Nanobody mutants against an Edaphobacter acetolactate synthase

The target is an acetolactate synthase from Edaphobacter, possibly just one domain of it: MVWTYRITAVARPRLVMRLAQVYDQHLLEIDRMSIVRERDVTAVRIEVQCDEYLAHRIHAKLYRLTDIAHVELSNAQEGIVSEGDIPSPNAPSQFDPMTPQP

The starting binder was a 126-residue nanobody: QVQLVESGGGLVQAGGSLRLSCAVSGRTFSSYAMGWFRQAPGKEREFVAGISASDGSTYVADSAKGRFTISRDNAKNSVYLQMDSLKPEDTALYYCAADRAVSLIFLRFLQFIDYWGQGTQVTVSS

In silico complex, binder last:
């Protein structure tokens, strides 16, 4: 099953390497990775193939990393939304839309 | 599976207005952040505006700020782009875009977009 992680973090050196290490520690290959760095924020999209149990464990691990502001987990399976770790439309707004400060 | 169909494009004189619509078919429209991109001939596709799934907050590119307004109607599964004070440089193919994300930053860049429409042409004559 394909899982997608959408990660927003404080822009720091080696952030991408630290994210990749989480997947490597679980012997997972990253199928796709997209990165945008914009001033103080880094946005990353990562796609992997694994079972649902491992996907949620990785999500929990990413959530605890330093500099991570938000992690969204979703699957690409049509018509099915994974429970628990996929942000709901009513999720707390601490994870606000990006507005450039400077 | 989500399909996006744009409409409302056309020819308009500079200073005029136009409203684009994007009909979204498929399940869970309310779970998608929605946006508009545009591509002028010989140029790269660029972000125009986005609207959040969660609280309806919006973000408009600097080139369109104050002139374009994005909105959504969850009851009609539709997204709209109101374009006012149009300029010849707004001439482009306008694409509706969708992504399953809470944060609008994932709508601002091409590489994050899950679904695209086929586009609707907007031509602004001077």
């Amino acid at each position: 099953m394909v899982w997608t992680y959408r990660i927003t973090a404080v822009a720091r050196p080696r952030l991408v390497m630290r994210l990749a290490q989480v997947y490597d520690q679980h012997l997972l290959e990253i199928d796709r990775m997209s990165i945008v760095r914009e001033r103080d924020v880094t946005a990353v999209r990562i796609e992997v193939q694994c079972d649902e149990y491992l996907a949620h464990r990785i999500h929990a691990k990413l959530y605890r990393l330093t500099d991570i502001a938000h992690v969204e987990l979703s699957n690409a399976q049509e018509g099915i939304v994974s429970e628990g770790d996929i942000p709901s439309p009513n999720a707390p707004s601490q994870f606000d839309p990006m507005t450039p400060q400077p | 599976q989500v399909q996006l169909v744009e409409s409302g494009g056309g020819l308009v004189q500079a200073g005029g207005s136009l409203r684009l619509s994007c009909a979204v078919s498929g399940r869970t429209f309310s779970s998608y952040a929605m946006g508009w991109f545009r591509q002028a001939p010989g140029k790269e596709r660029e972000f125009v505006a986005g609207i959040s799934a969660s609280d309806g907050s919006t973000y408009v590119a600097d080139s369109a700020k104050g002139r374009f307004t994005i909105s959504r109607d969850n009851a009609k599964n539709s997204v709209y782009l109101q374009m006012d004070s149009l300029k010849p440089e707004d001439t482009a193919l306008y694409y509706c875009a969708a992504d399953r994300a809470v944060s609008l930053i994932f709508l601002r860049f091409l590489q994050f977009i899950d679904y695209w429409g086929q586009g609707t042409q907007v031509t602004v004559s001077s």

The site was a set of target strands bearing charged residues (R6, E38, R45, E72) and small nonpolar ones (V36, A43), plus a loop near the C-terminus. The nanobody began by engaging it almost entirely through CDR3, with Y59 of CDR2 resting on target P100. Numbering is sequential along each chain and follows no antibody scheme. All structures and effects on binding here are a model's predictions, and none were measured. Each mutant was made from and compared with the working design, meaning the best one up to that point.

The first swap was F to Y at position 112 in CDR3, and predicted binding was far weaker. The phenylalanine had lain against target S34, V36, A43 and R45, with a backbone hydrogen bond to R45. The tyrosine mutant could not be placed reliably. Tyrosine adds only a hydroxyl, so this pocket may have lacked room or a partner for a polar tip.

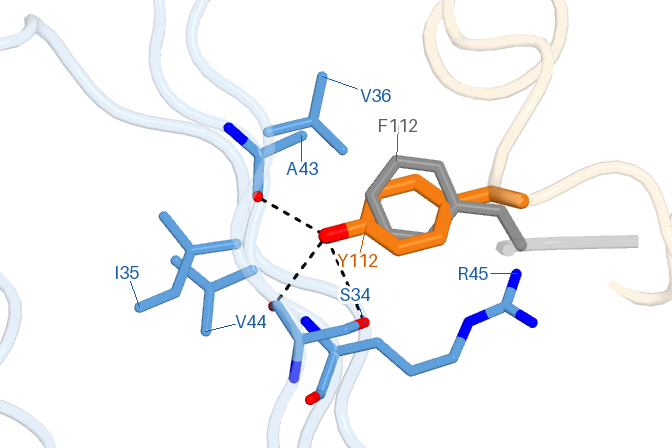
F to Y at position 112, with the old side chain in gray, the new one in orange, and target residues including S34, V36, A43 and R45 in blue. Each close-up shows one of several predicted models, with close polar atoms joined by dashes; a bond that most other predictions lack is treated as absent in the text.

With R to L at position 100, the modelled interaction got stronger. The arginine had contributed only a backbone hydrogen bond to target R6. Leucine kept that bond and, in a shifted pose, also settled against target S74, G79 and I80. A compact nonpolar side chain probably suited that uncharged patch. This became the working design.

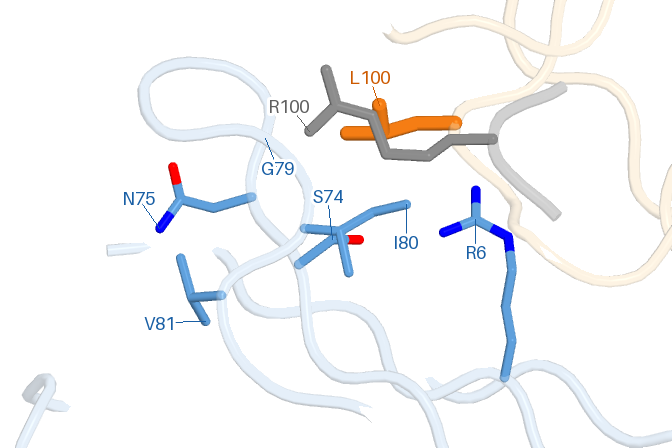
R to L at position 100, with target R6, S74, G79 and I80.

Three swaps came together next: Y to L at position 59, A to V at position 101 and D to T at position 114. The mutant came out far behind in the prediction, with no dependable binding geometry. Binder Y59 had been lying on target P97 and M98, A101 had grazed target R6, E72 and I80, and D114 had formed salt bridges with target R6 and R45. Losing that charge was a plausible cause, but the three effects could not be separated.

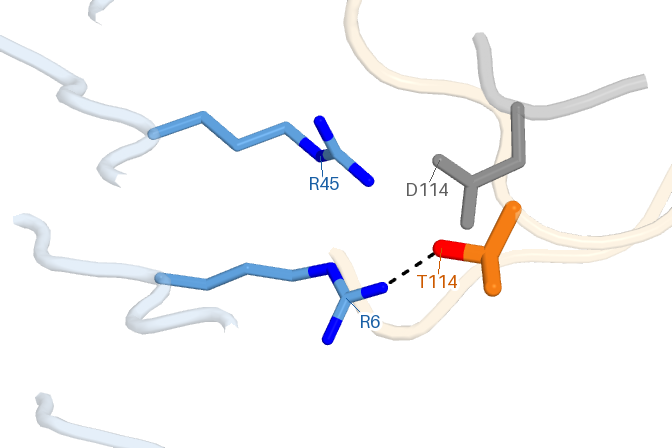
D to T at position 114, with target R6 and R45.

A to F at position 101 was predicted to bind worse. The ring reached target G79 and I80, but the pose moved. Binder I105 gained target H70 and P97 while losing A43, and binder F106 gained target E72. Meanwhile binder L100 came off target I80, and binder V102 stopped resting against target E72. The ring seemed to fit only by displacing its neighbors.

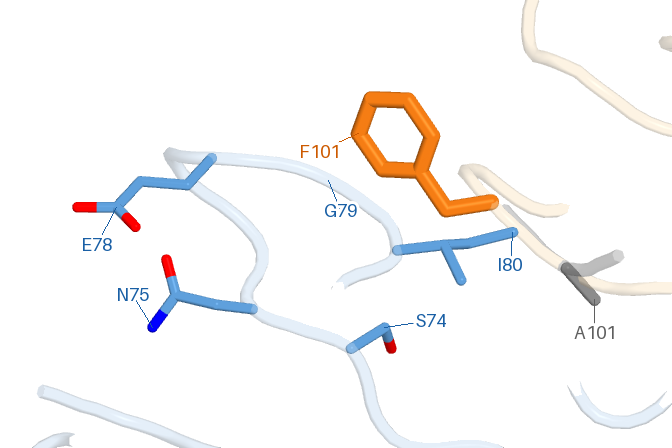
A to F at position 101, with the old binder laid onto the new pose, near target S74, G79 and I80.

Combining D to N at position 99, L to R at position 100 and F to H at position 109 left predicted binding about the same. Binder N99 lost the salt bridge to target R6 and only brushed it. The restored arginine gave up the R6 backbone bond and target S74 and I80, but stayed on G79 and hydrogen-bonded to the A76 backbone. Histidine kept the phenylalanine's contacts with target V36 and E38 and added a hydrogen bond to E38, which binder I105 also now touched. Gains and losses may have cancelled, and the swaps were not kept.

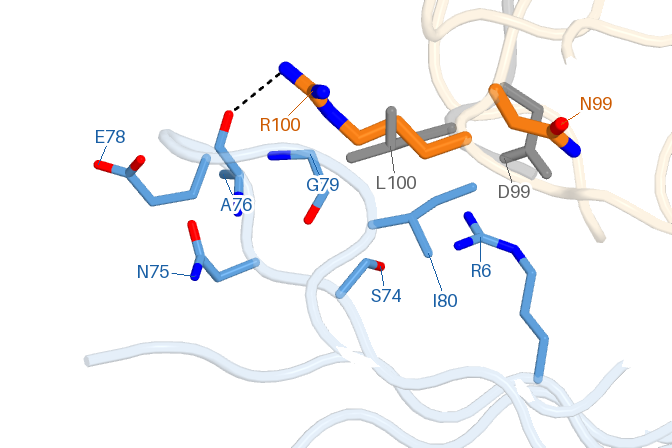
L to R at position 100 and D to N at position 99, with target R6, S74, A76, G79 and I80.

R to D at position 108 made the modelled interaction much weaker, and no trustworthy pose emerged. The arginine had formed a salt bridge with target E38. Aspartate removed that attraction and presumably put a repelling charge in its place.

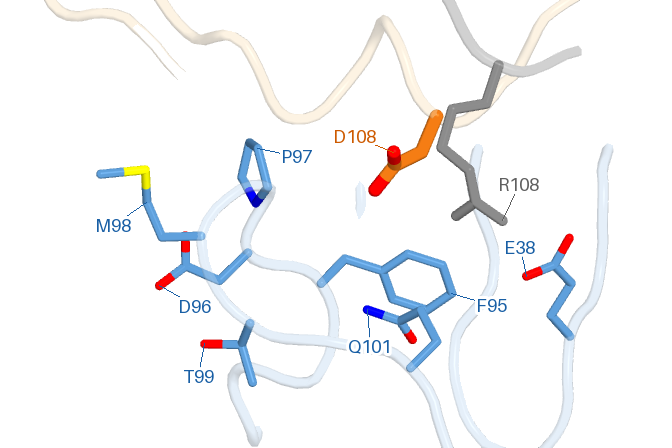
R to D at position 108, with target E38 and the stretch from F95 to T99.

Predicted binding was weaker with Y to R at position 59. The tyrosine had rested on target P97 and M98, whereas arginine found no lasting contact. Elsewhere, binder F112 gained target V44 and binder I105 lost target A43. A flat ring was probably a better match for proline and methionine than a flexible, charged chain.

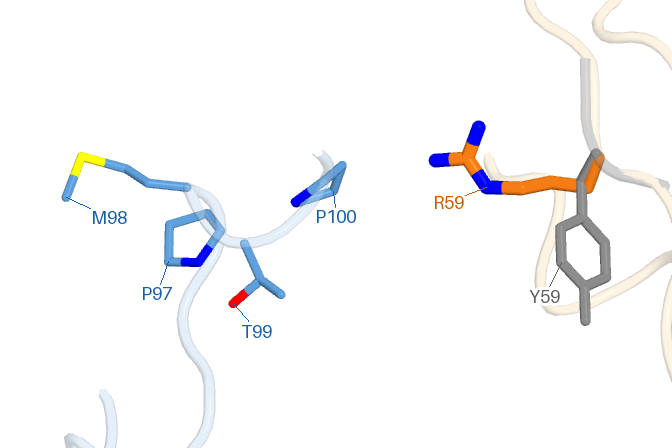
Y to R at position 59, with target P97, M98, T99 and P100.

The next mutant carried V to L at position 102, L to F at position 104 and F to H at position 109, and it came out ahead in the prediction. Binder L102 kept the valine's backbone hydrogen bond and contact with target E72, and extended to H70, I80 and E83. Binder F104 reached target M98, where leucine had held no stable contact. Binder H109 again added a hydrogen bond to target E38.

Nearby, binder R108 gained a salt bridge with target D96, binder I105 met target E38 and binder F106 met target V44, although binder L100 lost target I80. Broader coverage likely helped, but no single swap could be credited. All three entered the working design.

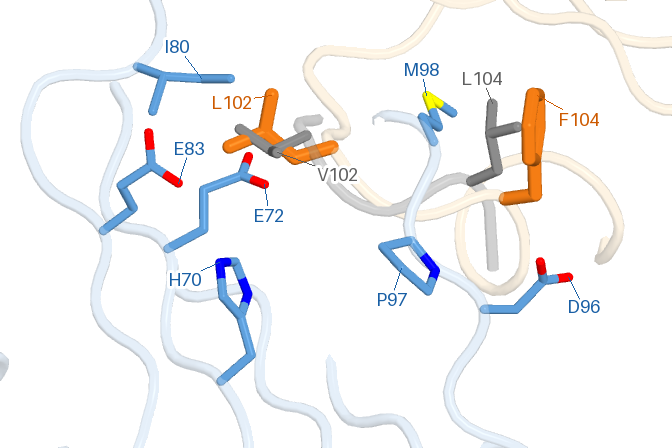
V to L at position 102 and L to F at position 104, with target H70, E72, I80, E83 and M98.

S to L at position 103 was predicted to bind better. Serine had only skimmed target D96, P97 and M98. Leucine lay against target H70 and P97, apparently filling nonpolar space between a strand and the loop. Binder F106 lost its contact with target V44. This mutant became the working design.

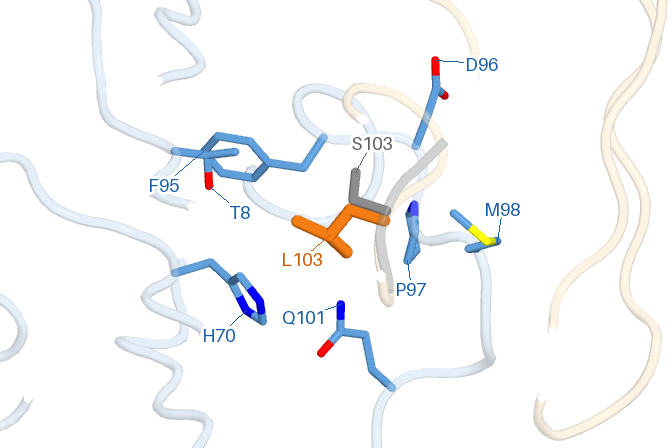
S to L at position 103, with target H70, D96, P97 and M98.

S to T at position 31 in CDR1 made no real difference to predicted binding. Neither side chain had a consistent contact with the target, so the extra methyl group had little to act on. Serine stayed.

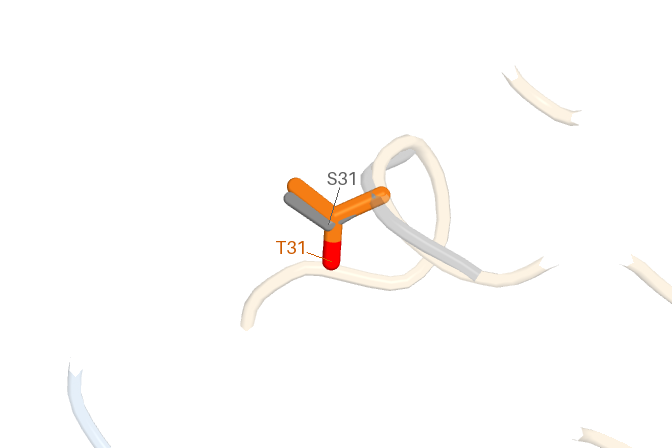
S to T at position 31, with no target residue close enough to be drawn.

The modelled interaction got weaker with Q to M at position 111. Glutamine had lain against target S34 and V36, with a backbone hydrogen bond to S34. Methionine retained only the V36 contact, suggesting that a polar residue sat better beside the serine.

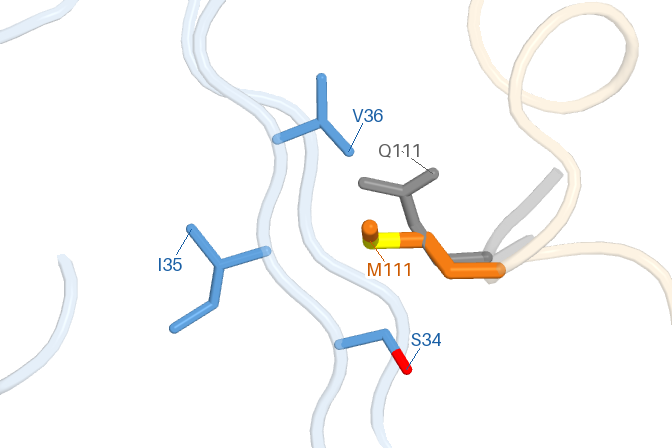
Q to M at position 111, with target S34, I35 and V36.

F to L at position 112 fell far behind in the prediction. Leucine still touched target S34 and V36 but no longer reached A43 or R45, and the pose shifted. Together with the tyrosine result, this suggested a pocket that needed the full reach of the ring and nothing added to it.

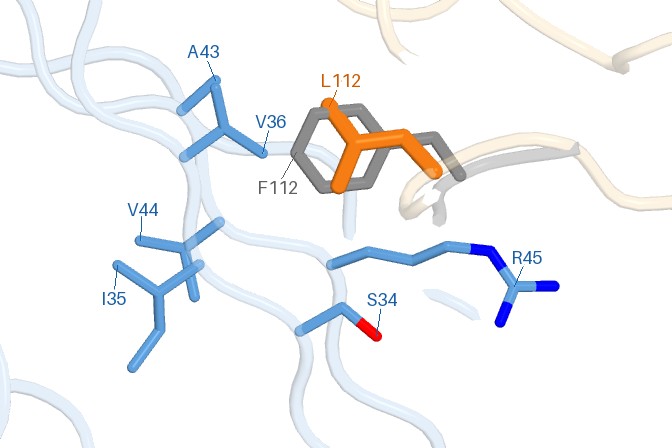
F to L at position 112, with target S34, V36, A43 and R45.

For L to D at position 102, predicted binding was much weaker. The backbone hydrogen bonds with target E72 and M98 survived, but the side chain no longer rested on target E72 or I80, and its negative charge sat close to target E83. Repulsion and lost nonpolar contact probably both mattered.

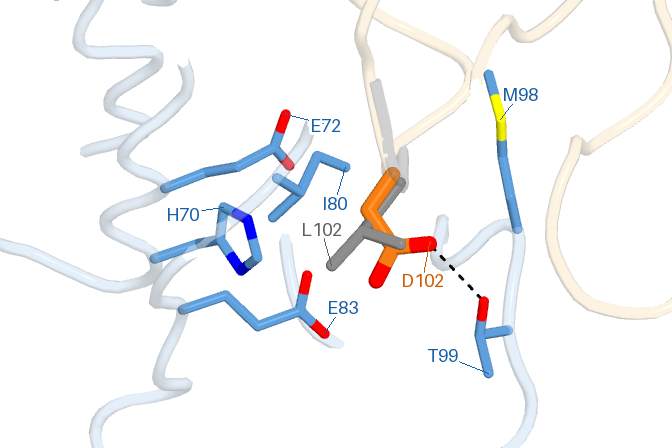
L to D at position 102, with target E72, I80, E83 and M98.

S to L at position 52 in CDR2 was predicted to bind far worse, and the model could not settle on a placement. The serine already touched target M98, so the larger leucine may have crowded the space that the methionine occupied.

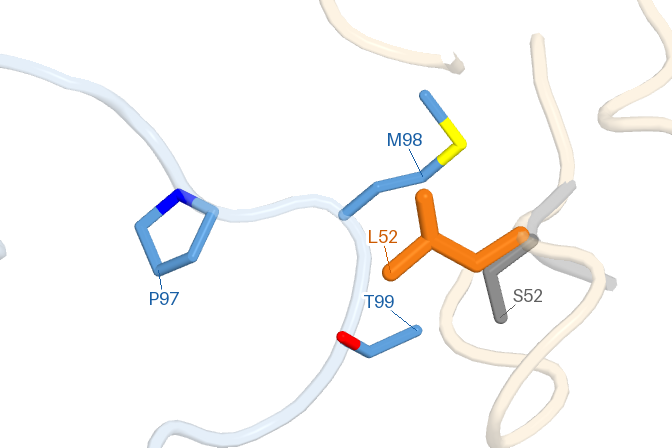
S to L at position 52, with the mutant laid onto the earlier design's pose, near target P97, M98 and T99.

With A to F at position 33 in CDR1, the modelled interaction got much weaker. Alanine had also touched target M98, but phenylalanine made no persistent target contact. As at position 52, the likely problem was too much bulk where the methionine rested.

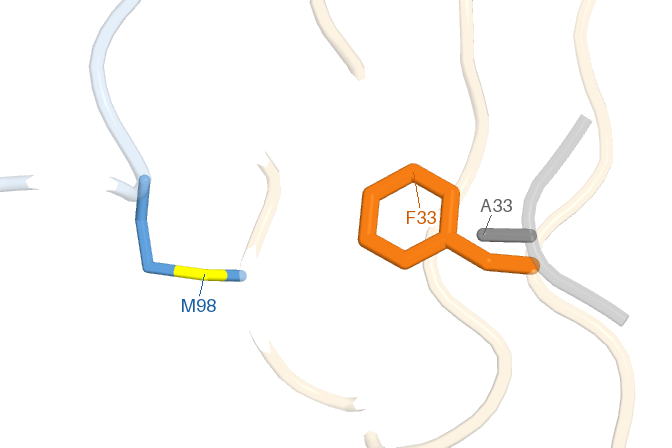
A to F at position 33, with target M98.

R to S at position 108 left predicted binding far weaker, with no reliable pose. By then the arginine paired with both target E38 and D96. Serine brought no negative charge, so simply losing the long, positive side chain appeared to be enough to do the damage.

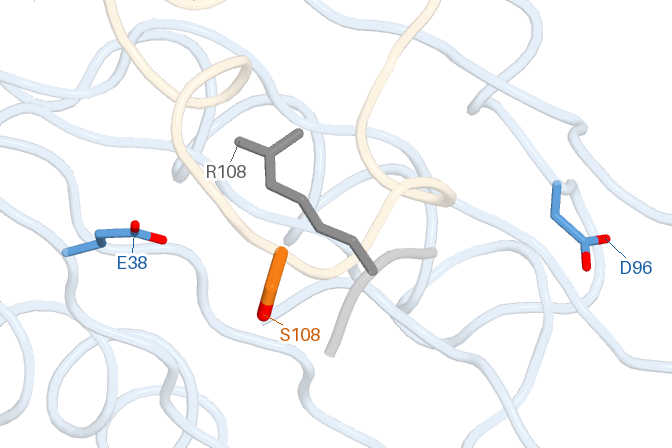
R to S at position 108, with target E38 and D96.

A to L at position 101 came out far behind in the prediction and could not be positioned with any certainty. Alanine had made only glancing contact with target R6, E72, I80 and M98. That might look like a gap to fill, but the leucine and phenylalanine results both pointed to a cramped spot.

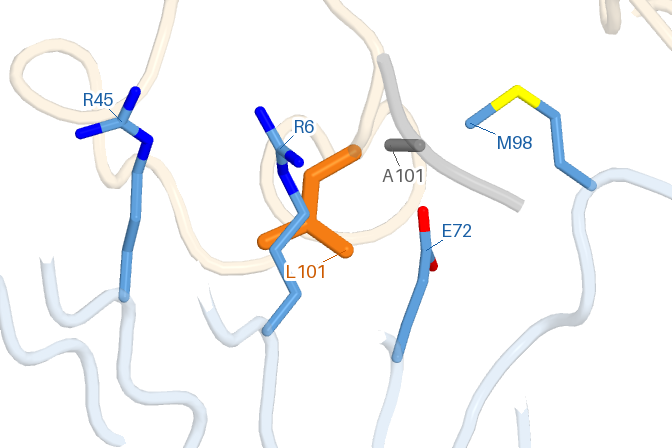
A to L at position 101, with the mutant laid onto the earlier design's pose, near target R6, R45, E72 and M98.

The mutant with R to Y at position 108 was predicted to bind far worse, again without a credible pose. Tyrosine offered size and a hydrogen-bonding group, but no charge to pair with target E38 and D96. All three replacements here were consistent with a need for positive charge.

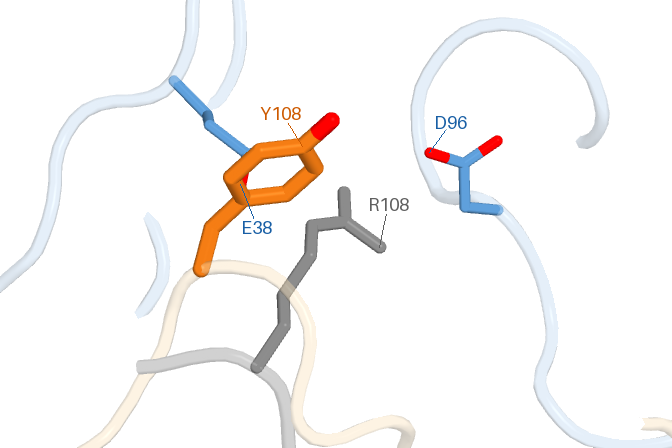
R to Y at position 108, with the mutant laid onto the earlier design's pose, near target E38 and D96.

L to Y at position 102 weakened the modelled interaction. Tyrosine kept its hold on target E72, including the backbone hydrogen bond, and reached G84 and D85. However, it lost target I80, E83 and the backbone bond with M98. The longer ring seemed to overshoot the space that leucine filled.

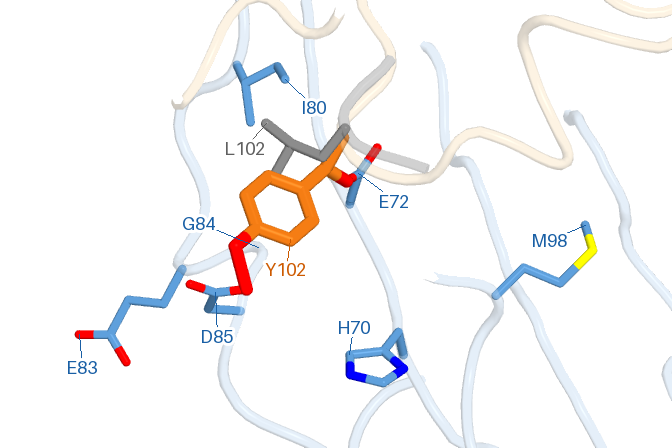
L to Y at position 102, with target E72, I80, E83, G84, D85 and M98.

The best design overall kept five CDR3 swaps: R to L at position 100, V to L at position 102, S to L at position 103, L to F at position 104 and F to H at position 109. It was predicted to bind far better than the start, with a confidently modelled interface.

Its sequence was: QVQLVESGGGLVQAGGSLRLSCAVSGRTFSSYAMGWFRQAPGKEREFVAGISASDGSTYVADSAKGRFTISRDNAKNSVYLQMDSLKPEDTALYYCAADLALLFIFLRHLQFIDYWGQGTQVTVSS

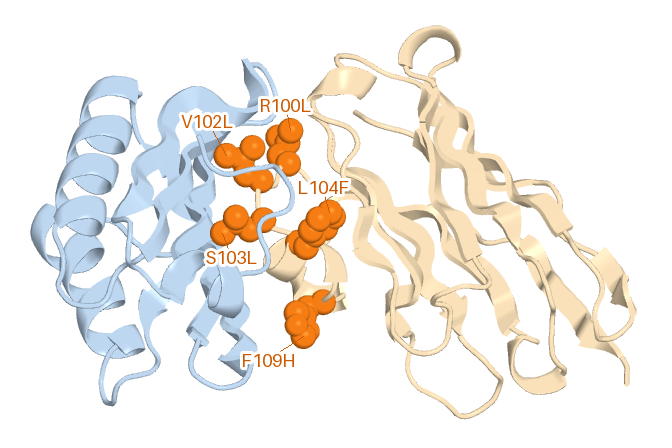
The whole final complex, with the target in pale blue, the binder in pale orange and the side chains that differ from the start as orange spheres.

For this target, the predictions favored a CDR3 that combined matched charges with well-fitted nonpolar side chains. The clearest requirements were arginine at binder position 108, facing target E38 and D96, and phenylalanine at 112, spanning target S34, V36, A43 and R45. Glutamine was preferred over methionine at 111. Binder D99 paired with target R6, and binder D114 with both R6 and R45, though neither was tested alone.

The predicted gains came from leucine at binder position 100, near target G79, from leucine at 103, between target H70 and P97, and from binder L102, F104 and H109 as a group. Binder I105 and F106 also covered the strands around target A43 but were never varied.

The predictions argued against bulk at binder positions 33, 52 and 101, all close to target M98, and against an acid or a large ring at 102. They also disfavored arginine at 59 when that position lay on the target loop, and either removing the charge at 108 or altering the ring at 112.